A tyrosine juts from a helix lined with leucines and isoleucines, with arginines and lysines along the edges. That strip was the heart of the site on this target, an orphan protein from Gammaproteobacteria.

Target sequence: MKSYNTIAERIEILQSRIEAYKDEIEVLKAEPKSDNERIIFKFIETGSTGKTKDYVRGLGIKSSRDSLYSSGDVTKLIKDGATDISPALLEIARVLASARNKNGPSC

The starting design was a 94-residue minibinder that laid two helices against it: SHSADDLLEELEELLDELEELLDDIGDLLPRVIAAMRRRHAHADGDDADDDDAAADDEEEFEELMAELEEKIAEAEKAMAEILAVEAELEAADD

Predicted complex (target, then binder):
């Protein structure tokens, strides 16, 4: 006598997984819609905060302190996020940044 | 009540199939990102002069992205079937 609650929970979980993957696929295909999204997308493309900050500087984008954008500013954007970044795009960047840190120091 | 038991069994089977499909999607997504990075390396000019390698990497990215999109469409179709069976189950419960 398995209840509807268990099945309903599985449906909600699987539906959420579908929506999450759909959002991730869409953001990987779409043009970034804000400067912060362009920065995050470039990090996904390069895997490098250094190359990302060079790209950002080439666009003339300054840090929140009105200084040259740095690799640390890229790291902070990935860590803190922003309201004008799609959550799906940010999550991809955070997973990639986390994997990079894990391999860098201990490898 | 027979109908309800049959519908529950069908739901369980469909949920298992969808879960497997979503696991396949999860395995594909890192491959898509890796292909995207190889494609980007050519655009940066590191290997820009090798037209054959650039074309191969672009084709691989497009193929993996297409496969990923196809599997998402299959997952959406599977979920639609699950929801239809769930609606039948609720109607049978009345």

All structures and binding outcomes here were predicted by computer, and none was measured. Each variant made replacements in the running best binder, and the residues they touched belong to the target.

The first variant combined I to V at position 25, H to S at position 40 and L to A at position 68. The old residues touched, respectively, target Y21, the K42/E45/T46 patch and target I25. Predicted binding improved. Binder V25 kept Y21, S40 touched only E45, and A68 grazed I25, while binder D44 gained a salt bridge to K42. Smaller side chains may have let the helices settle, though none can take sole credit. This became the running best.

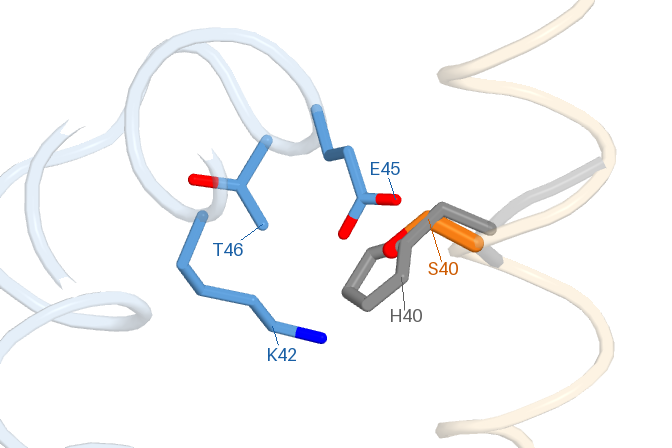
H to S at position 40, with the old side chain gray, the new one orange, and target K42, E45 and T46 blue. Only one of the repeated predictions is pictured each time, with dashes for its possible hydrogen bonds; a bond that most other predictions lack is treated as absent in the text.

Next came S to E at position 40, beside target E45, and I to L at position 72, against Y21, K22 and I25. With these replacements, binding was likely to be comparable. Binder E40 paired with K42 but sat near the like-charged E45, effects that may have canceled. L72 exchanged target I25 for I18.

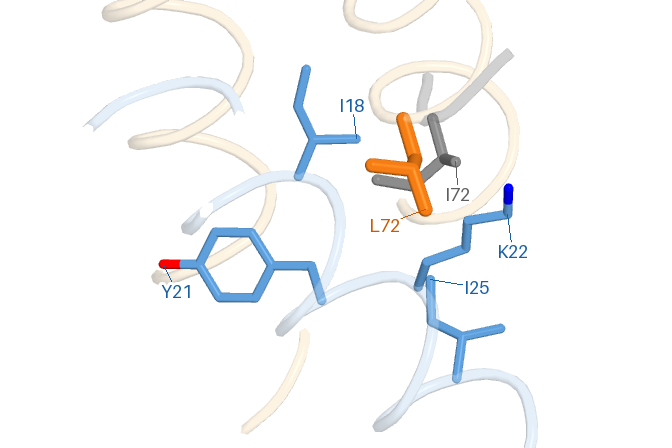
I to L at position 72, with target I18, Y21, K22 and I25.

E to L at position 12 and E to N at position 86 replaced glutamates that only brushed target R10 and I11. Modeling suggested that the binder retained its affinity. L12 rested on target I7 and N86 on I11, contacts perhaps too peripheral to matter.

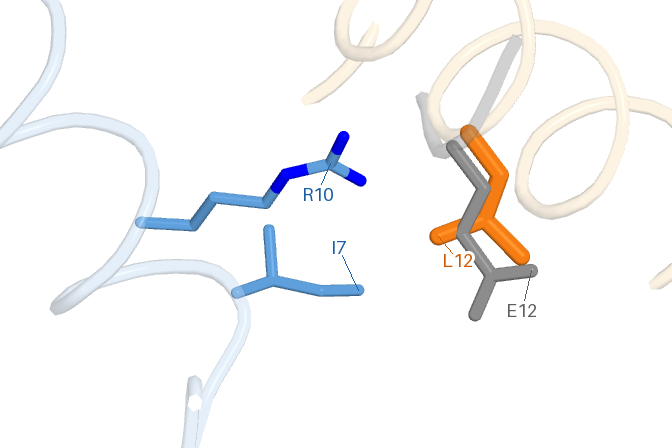
E to L at position 12, with target I7 and R10.

D to L at position 5 changed a residue with no lasting contact, and L to F at position 8 changed one lying on target Y4. The prediction was a neutral change. L5 stayed unengaged, and F8 added target I7 without evident benefit.

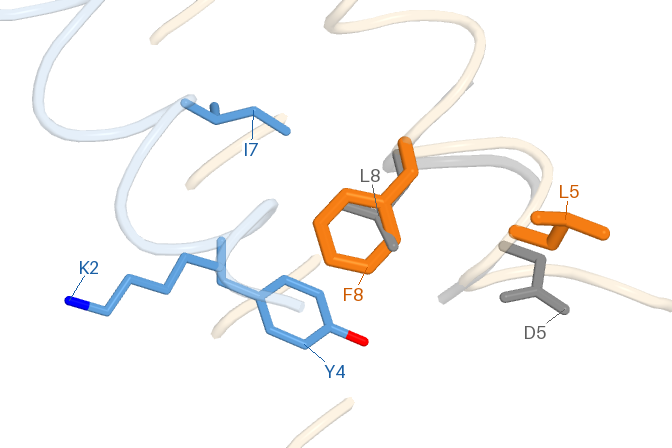
L to F at position 8 and D to L at position 5, with target K2, Y4 and I7.

Another variant paired D to Y at position 23 with L to N at position 29. The aspartate had formed a salt bridge with target R17, and the leucine had touched Y21 and E24. Predicted binding deteriorated sharply. Neither new residue held a contact, the binder shifted, and its M36 left target L28 and F41. Losing the charge pair, the nonpolar contact or both could explain this.

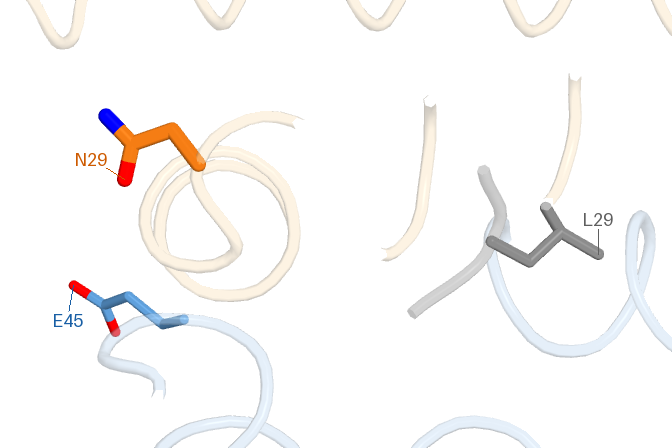
L to N at position 29, with the old binder overlaid on the new pose and target E45 drawn.

L to I at position 8, L to Y at position 29 and M to Q at position 65 came together. Binder L8 had touched Y4, L29 had met Y21 and E24, and M65 had lain against L28 and K29. Binding was expected to be much poorer. I8 moved to target I7, Q65 kept only K29, and Y29 traded Y21 for I25 and I92. The ring may have fitted badly despite reaching more residues.

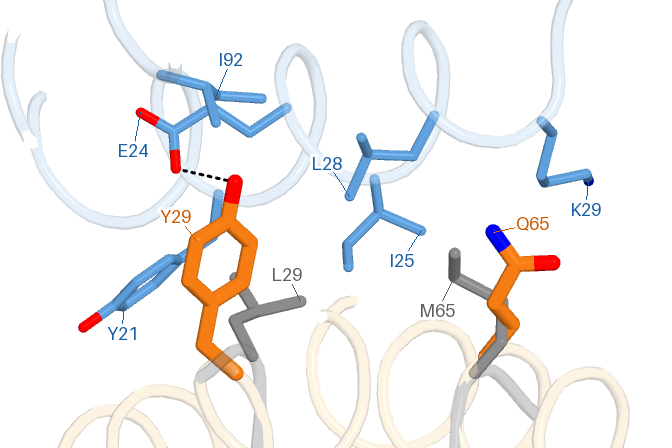
L to Y at position 29 and M to Q at position 65, with target Y21, E24, I25, L28, K29 and I92.

Then came L to I at position 15, L to F at position 22 and R to Y at position 37. Binder L15 had covered R10, I11 and L14, while L22 sat among L14, R17, I18 and Y21. R37 had touched target E45 and hydrogen-bonded to the I44 backbone. Modeling suggested a large loss of affinity. F22 kept its neighbors, but I15 held only L14, and Y37 lay on E45, T46 and G47 without the hydrogen bond. Binder D23 also lost its salt bridge to R17, so the damage may have been shared.

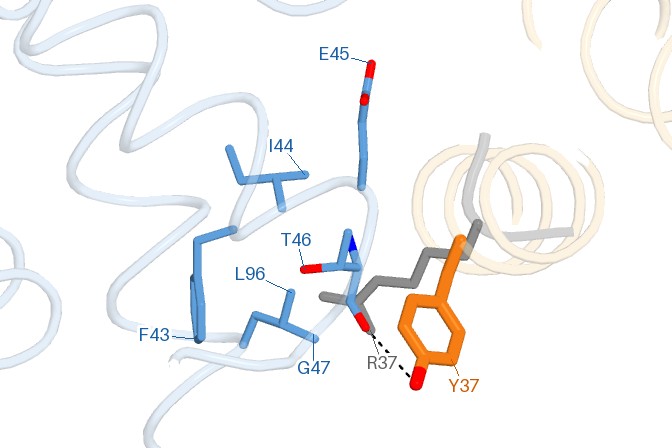
R to Y at position 37, with target I44, E45, T46 and G47.

L to F at position 29, M to A at position 65 and I to F at position 72 altered residues that together covered target Y21, K22, E24, I25, L28 and K29. The computed result was a major setback. F29 left target Y21 and reached L28 and I92, A65 lost contact, and F72 added I18. Two new rings may have been too bulky here, and alanine too short.

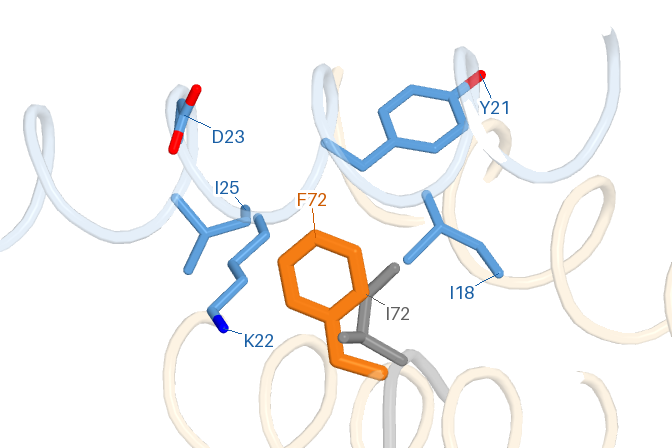
I to F at position 72, with target I18, Y21, K22 and I25.

A to L at position 4, previously free of stable contacts, accompanied R to F at position 37, the hydrogen-bond partner of target I44. Predicted binding deteriorated. The binder shifted, with L4 on target I7 and F37 on F41, K42 and Y55, and its D16 parted from R10. Phenylalanine's side chain cannot make the backbone hydrogen bond, which plausibly contributed.

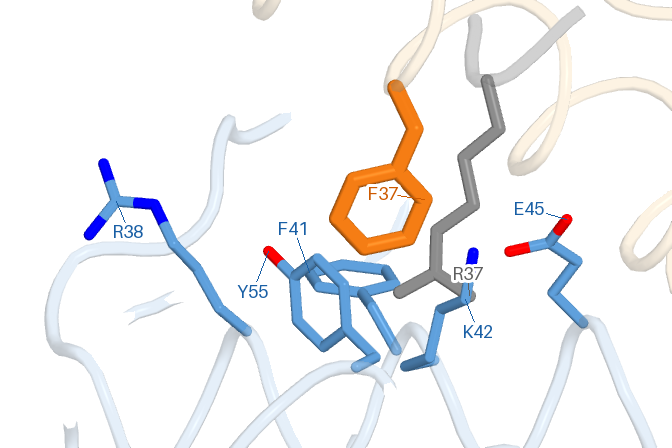
R to F at position 37, with the old binder overlaid on the new pose beside target F41, K42, E45 and Y55.

L to V at position 15 and S to Y at position 40 changed the leucine on target R10, I11 and L14 and the serine beside E45. Binding was likely to be poorer. V15 no longer reached L14, while Y40 spread over K42, E45 and T46, and binder D44 lost its salt bridge. Too little reach at one position or too much bulk at the other could be responsible.

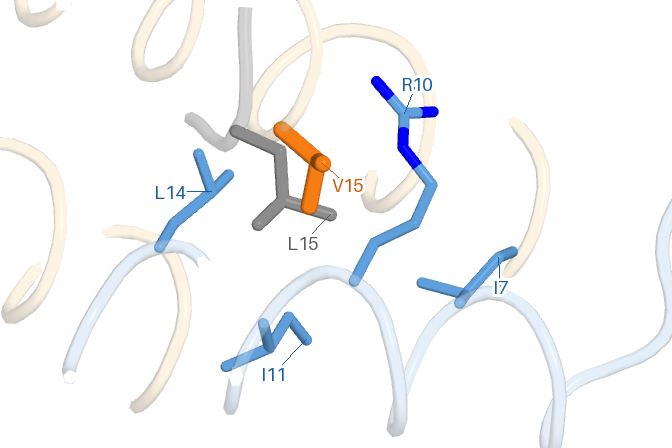
L to V at position 15, with target I7, R10, I11 and L14.

G to E at position 26, which had skimmed target Y21, came with I to S at position 72, which had rested on Y21, K22 and I25. In the model, the binder retained its affinity. E26 gained a salt bridge to target R17 and a hydrogen bond to Y21, while S72 made only glancing contact. Gain and loss may have balanced, or both may have been small.

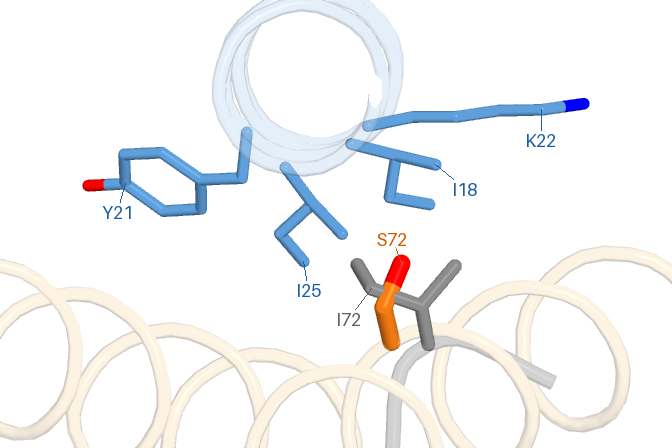
I to S at position 72, with target I18, Y21, K22 and I25.

P to E at position 30 and R to Q at position 37 replaced a proline with no settled contact and the arginine on target I44 and E45. The predicted result was an improvement. Q37 kept both the backbone hydrogen bond and the E45 contact, E30 stayed off the target, and binder L29 gained I25. Removing a proline may have regularized the helix, or glutamine may have fitted better, but the two were not separated. This became the running best.

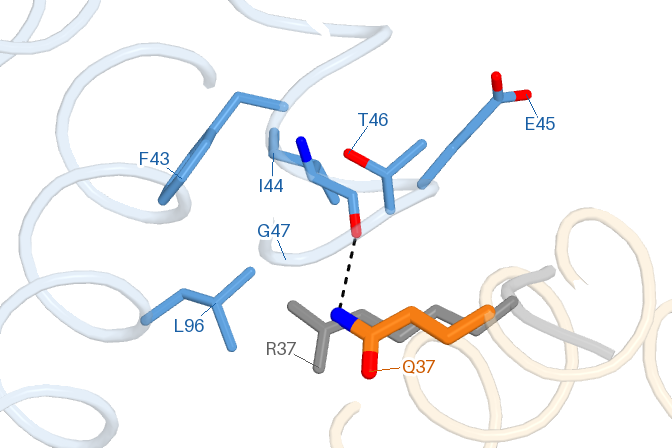
R to Q at position 37, with target I44, E45, T46 and G47.

E to L at position 10, away from the interface, was tried with E to N at position 86, on target I11. Predicted binding remained comparable. L10 found no partner and N86 kept I11, so the target probably saw little difference.

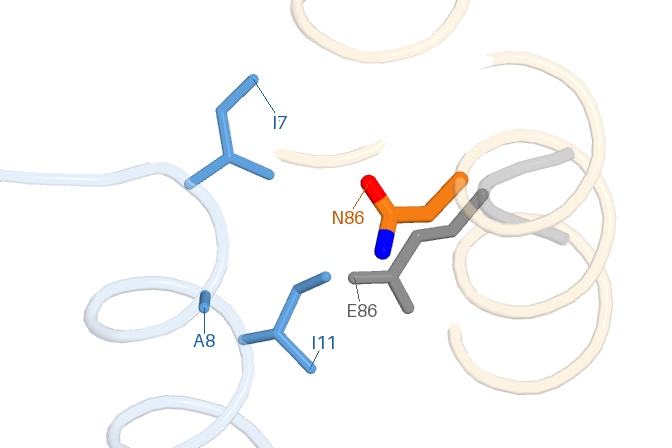
E to N at position 86, with target I7, A8 and I11.

Next were E to W at position 19 and M to I at position 79. Binder E19 had paired with R10 and touched L14, and M79 had spanned I11, L14, Q15 and I18. Binding was expected to be similar. W19 lay on target I13 and L14, and I79 kept Q15 and I18. Neighbors may have compensated, as binder E12 paired with R10 and L83 reached I11.

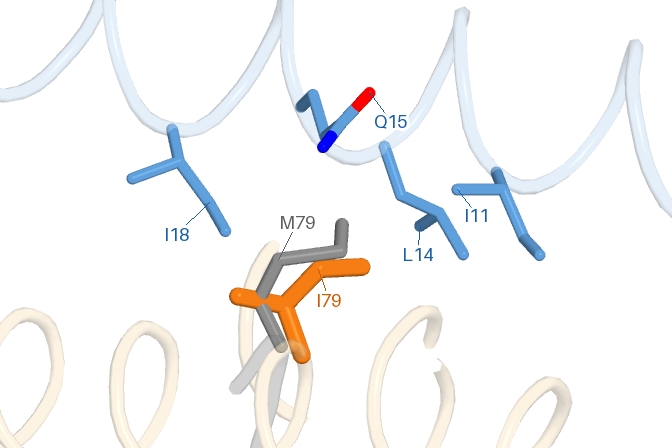
M to I at position 79, with target I11, L14, Q15 and I18.

H to K at position 2, in a loop off the interface, joined I to S at position 72, on target K22 and I25, and E to N at position 86, on I11. Modeling suggested that affinity held. Binder K2 stayed free, N86 kept I11, and S72 only grazed its neighbors, implying that the isoleucine was dispensable.

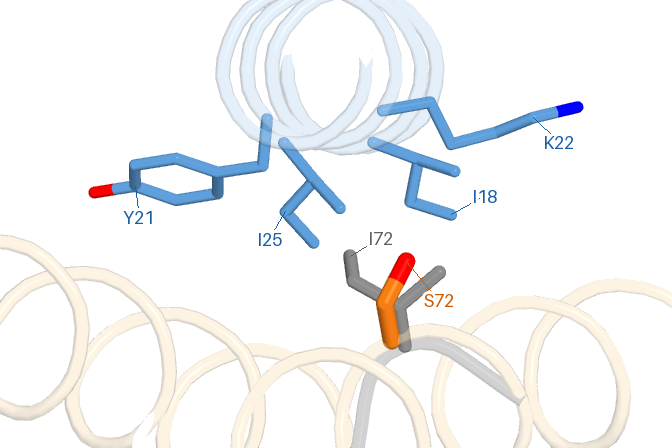
I to S at position 72, beside target I18, Y21, K22 and I25.

F to V at position 61 and M to Q at position 65 changed one residue brushing target L28 and another covering I25, L28 and K29. The computed change was neutral. V61 lost contact and Q65 kept only K29. That tolerance hints that glutamine was not the main problem in its earlier variant, although the background differed.

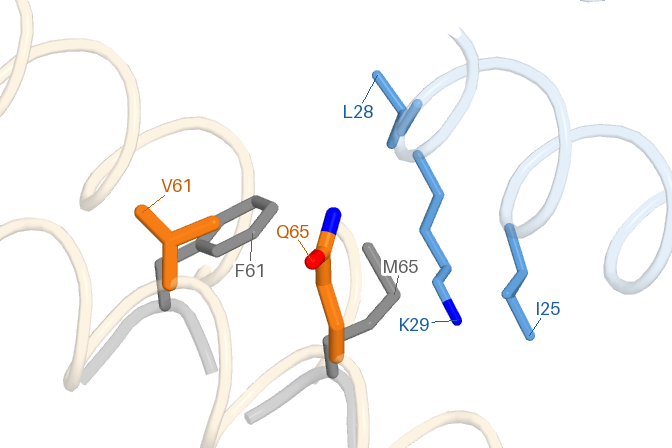
M to Q at position 65 and F to V at position 61, with target I25, L28 and K29.

The best design overall carried V25, E30, Q37, S40 and A68. It had a confidently modeled interface and was predicted to bind far better than the start.

Final sequence: SHSADDLLEELEELLDELEELLDDVGDLLERVIAAMQRRSAHADGDDADDDDAAADDEEEFEELMAEAEEKIAEAEKAMAEILAVEAELEAADD

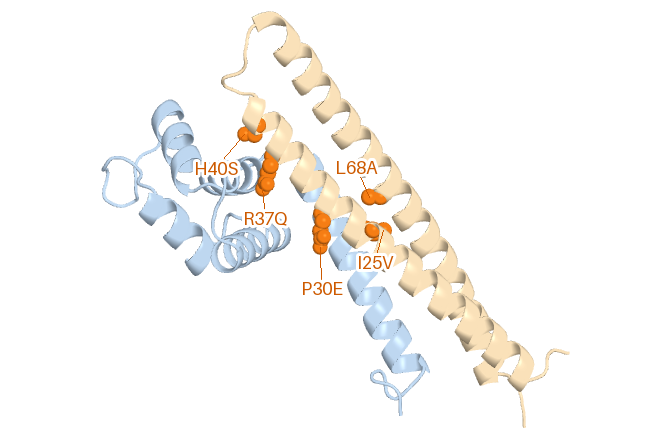
The final complex, with the target pale blue, the binder pale orange and the replaced side chains as orange spheres.

The predictions favored a binder that covered the target's nonpolar strip with L11, L15, L18, L22, V25 and L29, and placed M36 on target L28 and F41. Along the edges, binder D16 and E19 paired with R10, D23 with R17, E69 with K29 and E76 with K22. The best-supported preferences, all inferred from combined replacements, were leucine at binder positions 15 and 29 and a side chain at 37 able to hydrogen-bond to the target's I44 backbone. Small residues at 40 and 68 and removal of the proline at 30 accompanied the gains, while 19, 65, 72, 79 and 86 tolerated some change. The predictions argued against aromatic rings at 29 or 37, isoleucine or valine at 15, and giving up binder D23 and L29 together.